# Side-chain recognition at an antibody interface with HyaE

The starting design is an antibody Fv modelled against HyaE, a hydrogenase-1 operon protein of Escherichia coli. All structures here are computed, and effects on binding are predicted from them, not measured.

Target sequence: MSNDTPFDALWQRMLARGWTPVSESRLDDWLTQAPDGVVLLSSDPKRTPEVSDNPVMIGELLREFPDYTWQVAIADLEQSEAIGDRFGVFRFPATLVFTGGNYRGVLNGIHPWAELINLMRGLVEPQQERAS

Starting design: VH: QVQLVQSGAEVKKPGASVKVSCKASGYTSIYSVVHWVRQAPGQGLEWMGRIYIESGSTKYAPRLQDRVTMTRDTSTSTVYMELSSLRSEDTAVYYCARYDDEMEMYWGQGTTVTVSS VL: DVVMTQSPLSLPVTLGQPASISCKSSQSLKVTKNLNFLNWFQQRPGQSPRRLIYWASNRASGVPDRFSGSGSGTDFTLKISRVEAEDVGVYYCMQTLTLPRTFGQGTRLEIK

Antibody residues are marked HC (heavy chain) or LC (light chain) and numbered sequentially along each chain. Unmarked residues belong to HyaE.

The heavy chain meets the acidic helix residues Glu81 and Asp85 with HC Arg50 and HC Tyr52, and gathers hydrophobic side chains around Phe90 in the following loop. The light chain covers Arg86, Phe87 and the strand residue Tyr103, and reaches Asp28 on another helix.

## 1. LC Phe37 to Leu, LC Thr96 to Ser, LC Leu97 to Tyr

The calculation rates this triple mutant level with the start, which is retained. LC Tyr97 adds a hydrogen bond to Asp28, the smaller LC Leu37 loses Phe87, and LC Ser96 remains peripheral. Gain and loss may cancel.

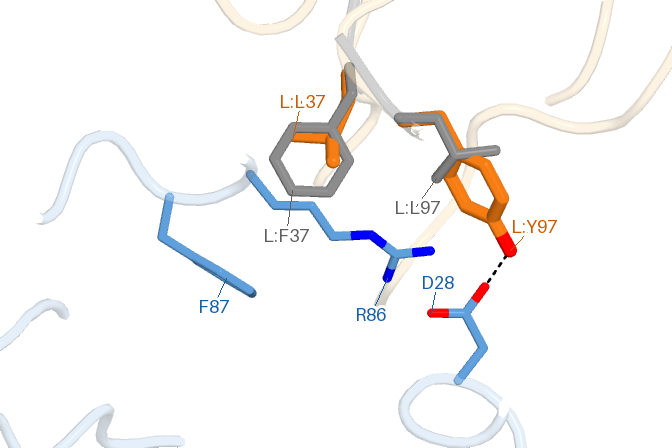
LC Leu97 to Tyr and LC Phe37 to Leu beside Asp28, Arg86 and Phe87, with old side chains gray, new ones orange and target residues blue. The close-ups each come from a single predicted structure, whose polar contacts are dashed; the text counts only contacts that most of the models share.

## 2. HC Arg50 to Lys

Lysine is neither favored nor disfavored, so arginine stays. In CDR-H2, its broad guanidinium group bridges both Glu81 and Asp85, whereas lysine pairs only with Asp85. The Glu81 bridge appears dispensable here.

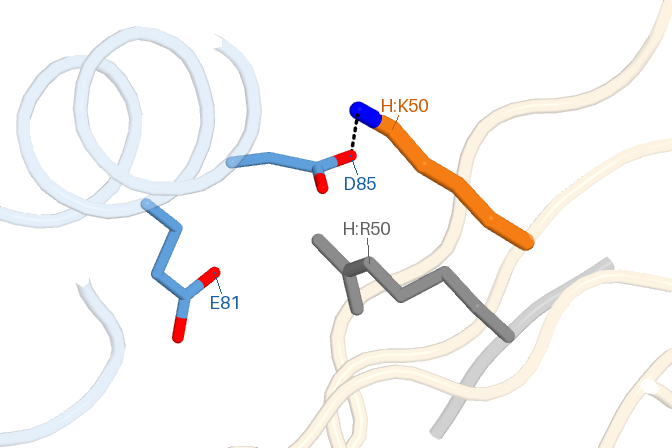
HC Arg50 to Lys beside Glu81 and Asp85.

## 3. LC Leu97 to Tyr

Made alone, this change is favored by the calculation and gives the best design so far. Tyrosine preserves this CDR-L3 position's packing and backbone hydrogen bond with Arg86, and also hydrogen-bonds to Asp28. Its longer reach and polar tip may help in this background.

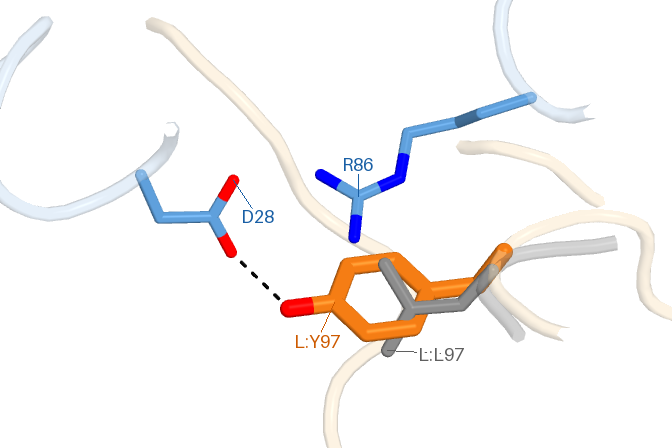
LC Leu97 to Tyr with Asp28 and Arg86.

## 4. HC Asp101 to Glu

The calculation slightly favors glutamate, which is carried forward. The aspartate in CDR-H3 only grazes Phe90, but glutamate forms a salt bridge with Arg91. The extra methylene probably brings the same charge within reach of a partner.

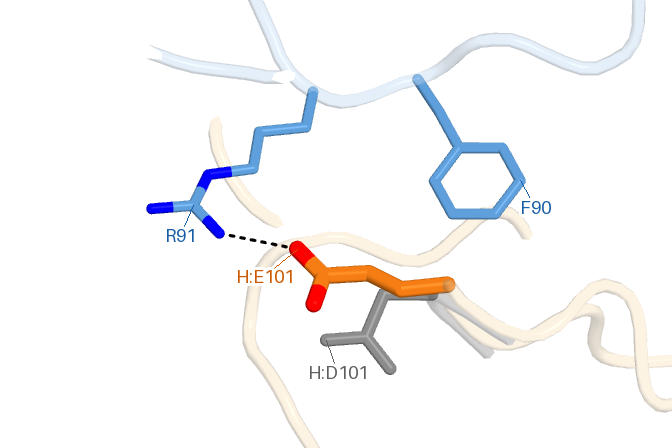
HC Asp101 to Glu near Phe90 and Arg91.

## 5. LC Lys30 to Gln, LC Asn34 to Asp

This CDR-L1 pair is slightly favored, and both changes are kept. LC position 30 stays at the fringe of Asp28, while LC Asp34 gives up packing on Asn102 and a hydrogen bond to the Tyr103 backbone. Elsewhere, LC Thr98 gains a hydrogen bond to Glu24. These contacts do not readily explain the gain, and neither change can be credited alone.

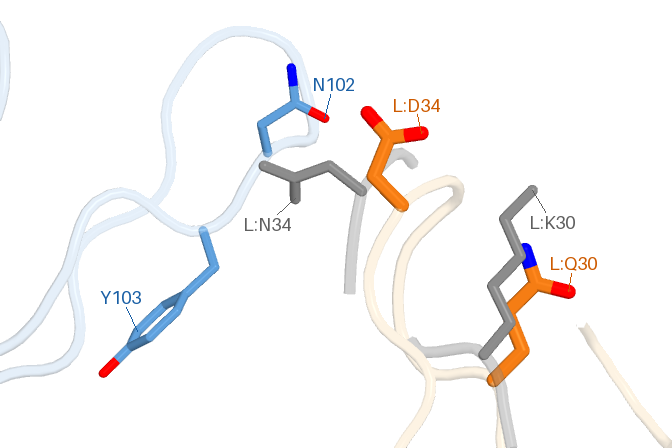
LC Asn34 to Asp and LC Lys30 to Gln, shown with Asn102 and Tyr103.

## 6. HC Tyr99 to Gln

Glutamine is favored by the calculation and joins the best design so far. The tyrosine rests against Phe90, whereas glutamine only brushes Gly88 and Phe90, and nearby HC Glu101 gains a hydrogen bond to Asn108. Removing a bulky ring may let CDR-H3 settle more comfortably against the target loop.

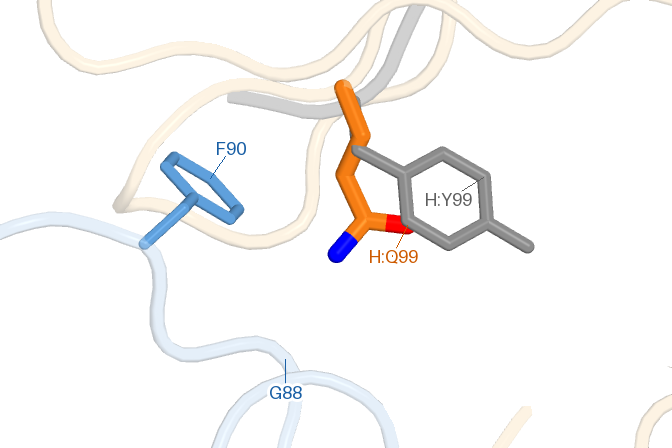
HC Tyr99 to Gln beside Gly88 and Phe90.

## 7. LC Tyr97 to Leu

The calculation is indifferent to this reversal, and tyrosine remains. Leucine loses Asp28 but holds Arg86 through both packing and the backbone hydrogen bond. The advantage of tyrosine therefore seems to depend on the surrounding sequence.

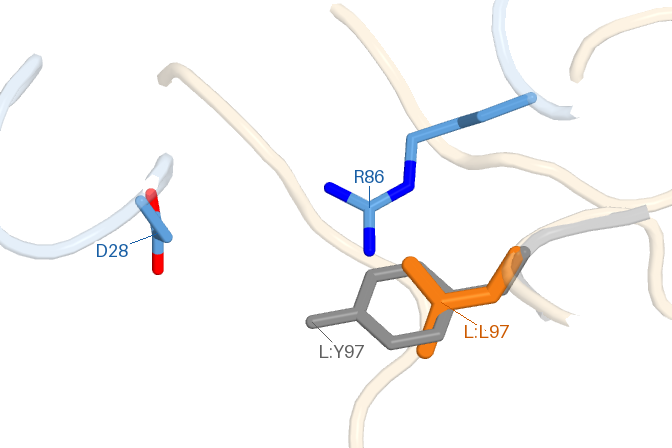
LC Tyr97 to Leu with Asp28 and Arg86.

## 8. LC Leu99 to Lys, LC Arg101 to Tyr

No preference emerges for this mutant, which is set aside. LC Lys99 adds a salt bridge to Asp85, while LC Tyr101 forfeits the arginine's hydrogen bond to that residue's backbone. One polar interaction may simply replace another.

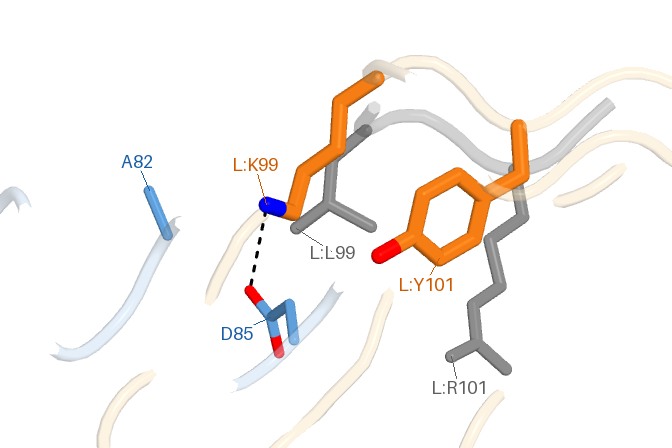
LC Leu99 to Lys and LC Arg101 to Tyr near Ala82 and Asp85.

## 9. HC Tyr52 to Asn

Asparagine ties with the best design so far and is not adopted. Tyrosine lies against Glu81, Phe90 and Phe92, and hydrogen-bonds to Asp85 and the Glu81 backbone. Asparagine trades all this for a hydrogen bond to the Phe90 backbone, suggesting that the ring is worth less than its contacts imply.

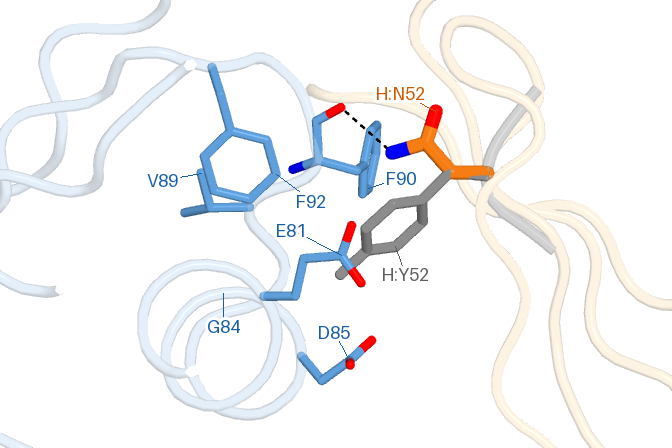
HC Tyr52 to Asn among Glu81, Asp85, Phe90 and Phe92.

## 10. LC Phe37 to Leu, LC Thr98 to Gln

Together these changes are neither favored nor disfavored, and neither is kept. Leucine retains Arg86 but leaves Phe87, and glutamine drops the hydrogen bond to Glu24. Neither lost contact appears essential.

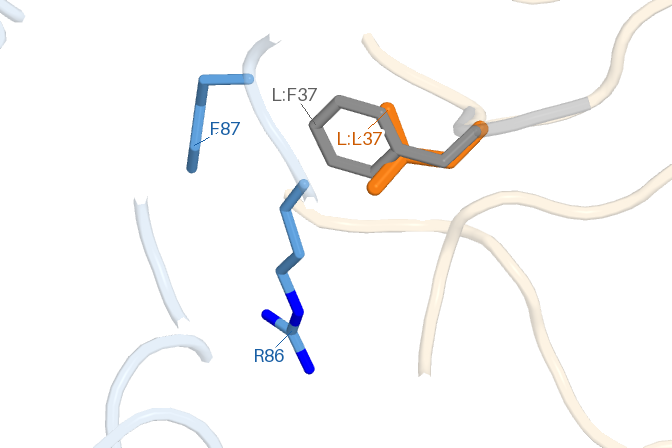
LC Phe37 to Leu beside Arg86 and Phe87.

## 11. HC Ser32 to Ala

The calculation does not distinguish alanine from serine, so serine stays. Either CDR-H1 residue makes only glancing contact with Phe90, so the hydroxyl probably contributes little to recognition.

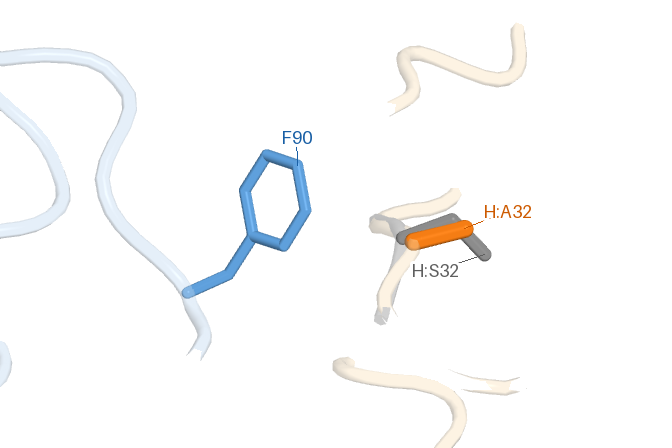
HC Ser32 to Ala near Phe90.

## 12. LC Phe37 to Leu

On its own, leucine is neutral in the calculation and is not carried forward. It again keeps Arg86 and loses Phe87. An aliphatic side chain seems sufficient for packing against the arginine.

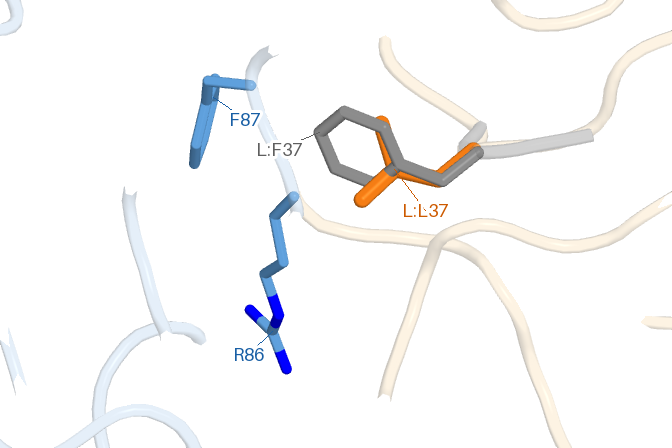
LC Phe37 to Leu with Arg86 and Phe87.

## 13. HC Glu54 to Asp, HC Lys59 to His, HC Gln99 to Phe

The calculation strongly disfavors this mutant, and it is discarded. HC Asp54 keeps the salt bridge to Arg47, HC His59 loses the lysine's faint contact with Glu81 and Asp85, and HC Phe99 puts a ring back against Phe90. The HC Arg50 bridge to Glu81 and the HC Tyr52 bond to the Asp85 side chain also disappear. Less positive charge near the acidic helix, or renewed crowding in CDR-H3, could be responsible.

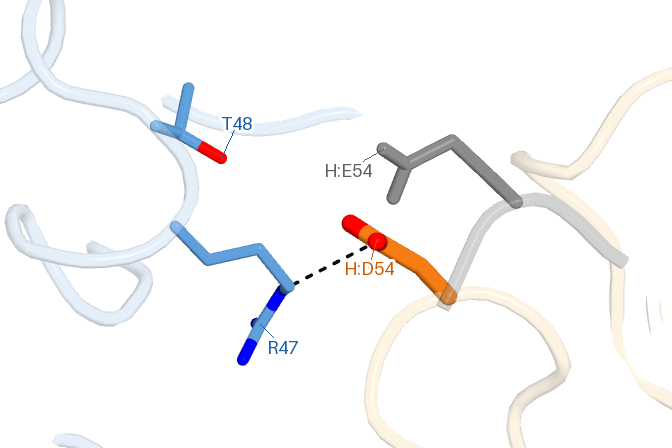
HC Glu54 to Asp beside Arg47 and Thr48.

## 14. HC Glu54 to Asp

In isolation, aspartate is neither favored nor disfavored, and glutamate stays. The shorter acid still pairs with Arg47 and adds a backbone hydrogen bond to it. The previous penalty thus probably arises from the other changes or from the combination.

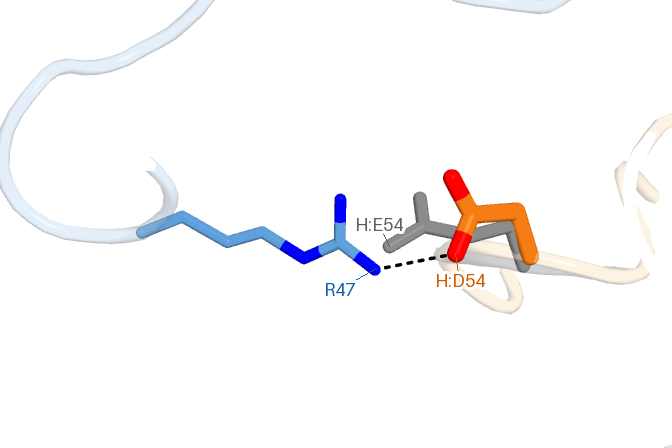
HC Glu54 to Asp with Arg47.

## 15. LC Phe37 to Trp

Tryptophan is strongly disfavored by the calculation and is dropped. It contacts Arg86 and Phe87 as phenylalanine does, but the heavy chain's contacts shift: HC Arg50 loses its bridge to Glu81, and hydrogen bonds to Asp85 and Asn108 break. The larger indole may act as a wedge that alters how the Fv sits.

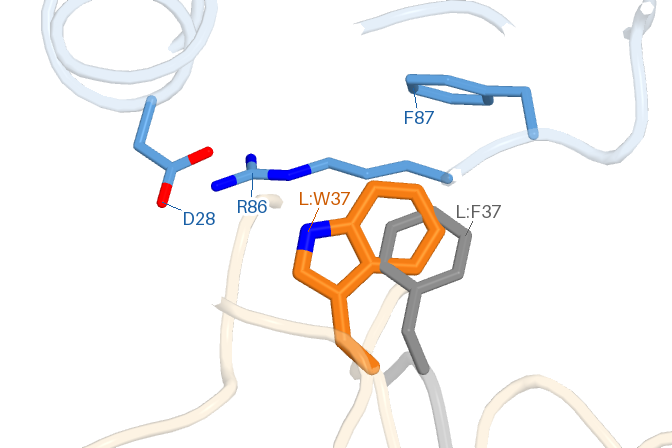
LC Phe37 to Trp near Asp28, Arg86 and Phe87.

## 16. LC Asp34 to His

The calculation has no preference here, so aspartate is retained. Histidine turns a marginal contact with Asn102 into a hydrogen bond and packs against both Asn102 and Tyr103. Neighboring LC Leu35 loses Phe87, however, which may offset the gain.

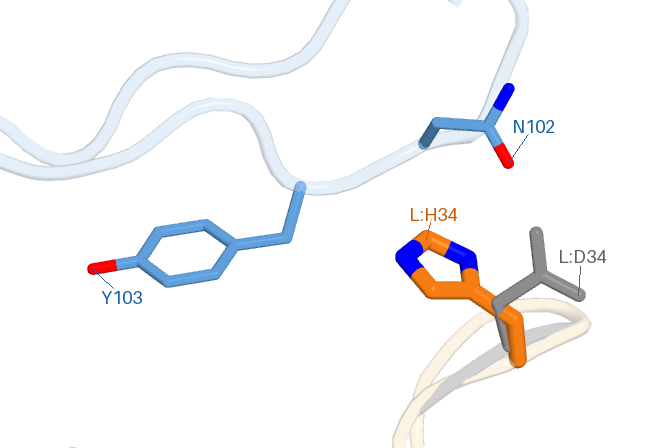
LC Asp34 to His beside Asn102 and Tyr103.

## 17. HC Tyr52 to Leu, LC Phe37 to Leu, LC Arg101 to Tyr

Slightly favored by the calculation, this mutant becomes the best design so far. HC Leu52 keeps the packing on Glu81 and Phe90 but gives up Phe92 and the tyrosine's hydrogen bonds. LC Leu37 releases Phe87, LC Tyr101 loses the bond to the Asp85 backbone, and HC Tyr31 gains contact with Phe90. With contacts mostly lost, the source of the improvement is unclear, and no single change can claim it.

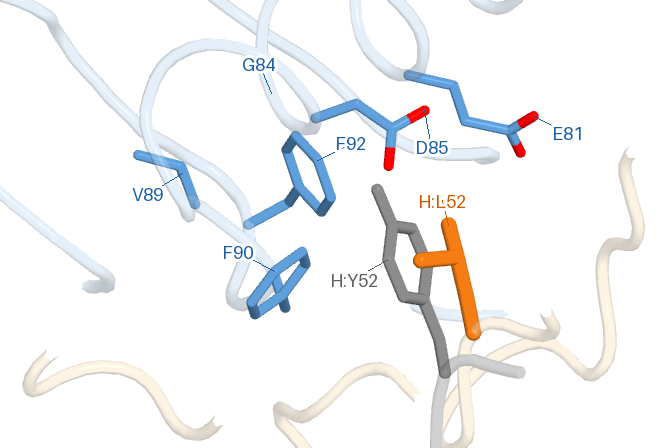
HC Tyr52 to Leu among Glu81, Asp85, Phe90 and Phe92.

## 18. LC Asp34 to Ser

The calculation disfavors serine, and aspartate stays. In this background, aspartate both hydrogen-bonds to Asn102 and packs against it. Serine keeps only the hydrogen bond, and LC Trp55 loses Tyr103. Serine may be too small to support packing along this strand.

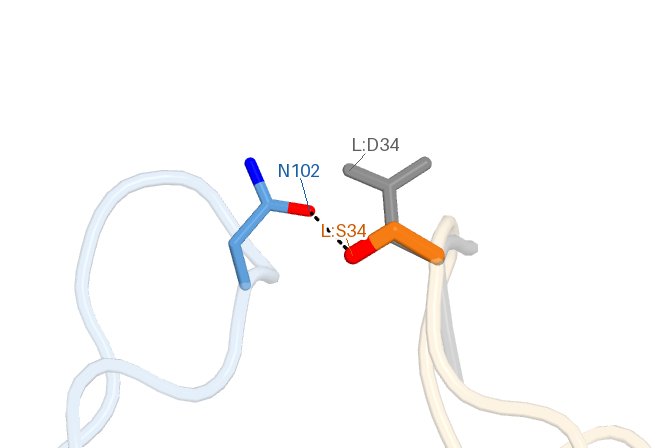
LC Asp34 to Ser beside Asn102.

## 19. HC Glu54 to Gln, HC Ser57 to Lys

This pair comes out even with the best design so far and is not kept. Glutamine loses the salt bridge to Arg47, while lysine replaces a hydrogen bond to Glu81 with a salt bridge and packing. The exchange of ion pairs plausibly balances.

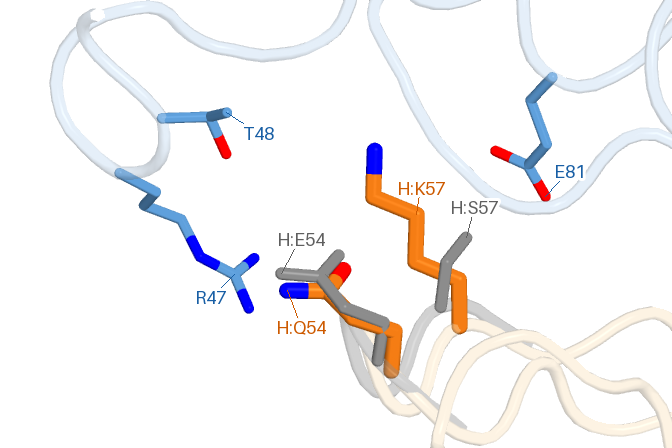
HC Ser57 to Lys and HC Glu54 to Gln with Arg47, Thr48 and Glu81.

## The best design and what HyaE asks of a binder

Mutant 17 is the best overall. The calculation strongly favors it over the start, and its interface is predicted with confidence. It carries HC Leu52, HC Gln99 and HC Glu101, together with LC Gln30, LC Asp34, LC Leu37, LC Tyr97 and LC Tyr101.

Final design: VH: QVQLVQSGAEVKKPGASVKVSCKASGYTSIYSVVHWVRQAPGQGLEWMGRILIESGSTKYAPRLQDRVTMTRDTSTSTVYMELSSLRSEDTAVYYCARQDEEMEMYWGQGTTVTVSS VL: DVVMTQSPLSLPVTLGQPASISCKSSQSLQVTKDLNLLNWFQQRPGQSPRRLIYWASNRASGVPDRFSGSGSGTDFTLKISRVEAEDVGVYYCMQTYTLPYTFGQGTRLEIK

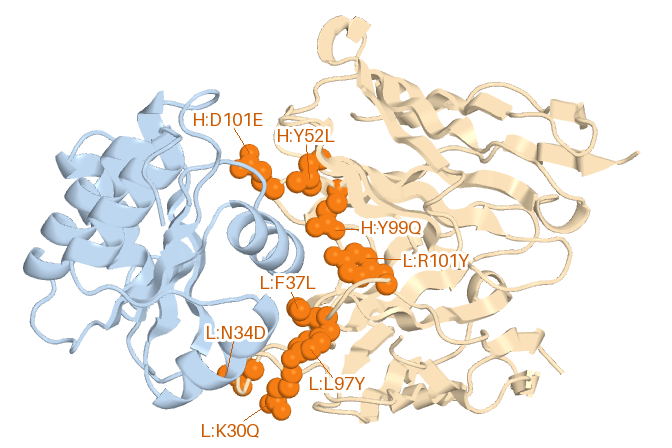
The final complex, with HyaE pale blue, the antibody pale orange and side chains that differ from the start as orange spheres.

The predictions favor complementary charges around a hydrophobic patch. A basic residue at HC position 50 meets the acidic helix, an acid at HC position 54 meets Arg47, and HC Glu101 reaches Arg91. HC Tyr31, HC Val33 and HC Leu52 cover Phe90.

On the light chain, the modelled interface rests on LC Leu35 and LC Trp55 against Phe87 and Tyr103, and on leucine or phenylalanine at LC position 37 against Arg86. LC Tyr97 links Arg86 and Asp28, although leucine can match it in some backgrounds. Aspartate or histidine suits LC position 34 beside Asn102.

The predictions argue against tryptophan at LC position 37, serine at LC position 34 and probably an aromatic ring at HC position 99, where glutamine is preferred. Across these mutants, they appear to favor a side chain of suitable size over one that merely makes more contacts.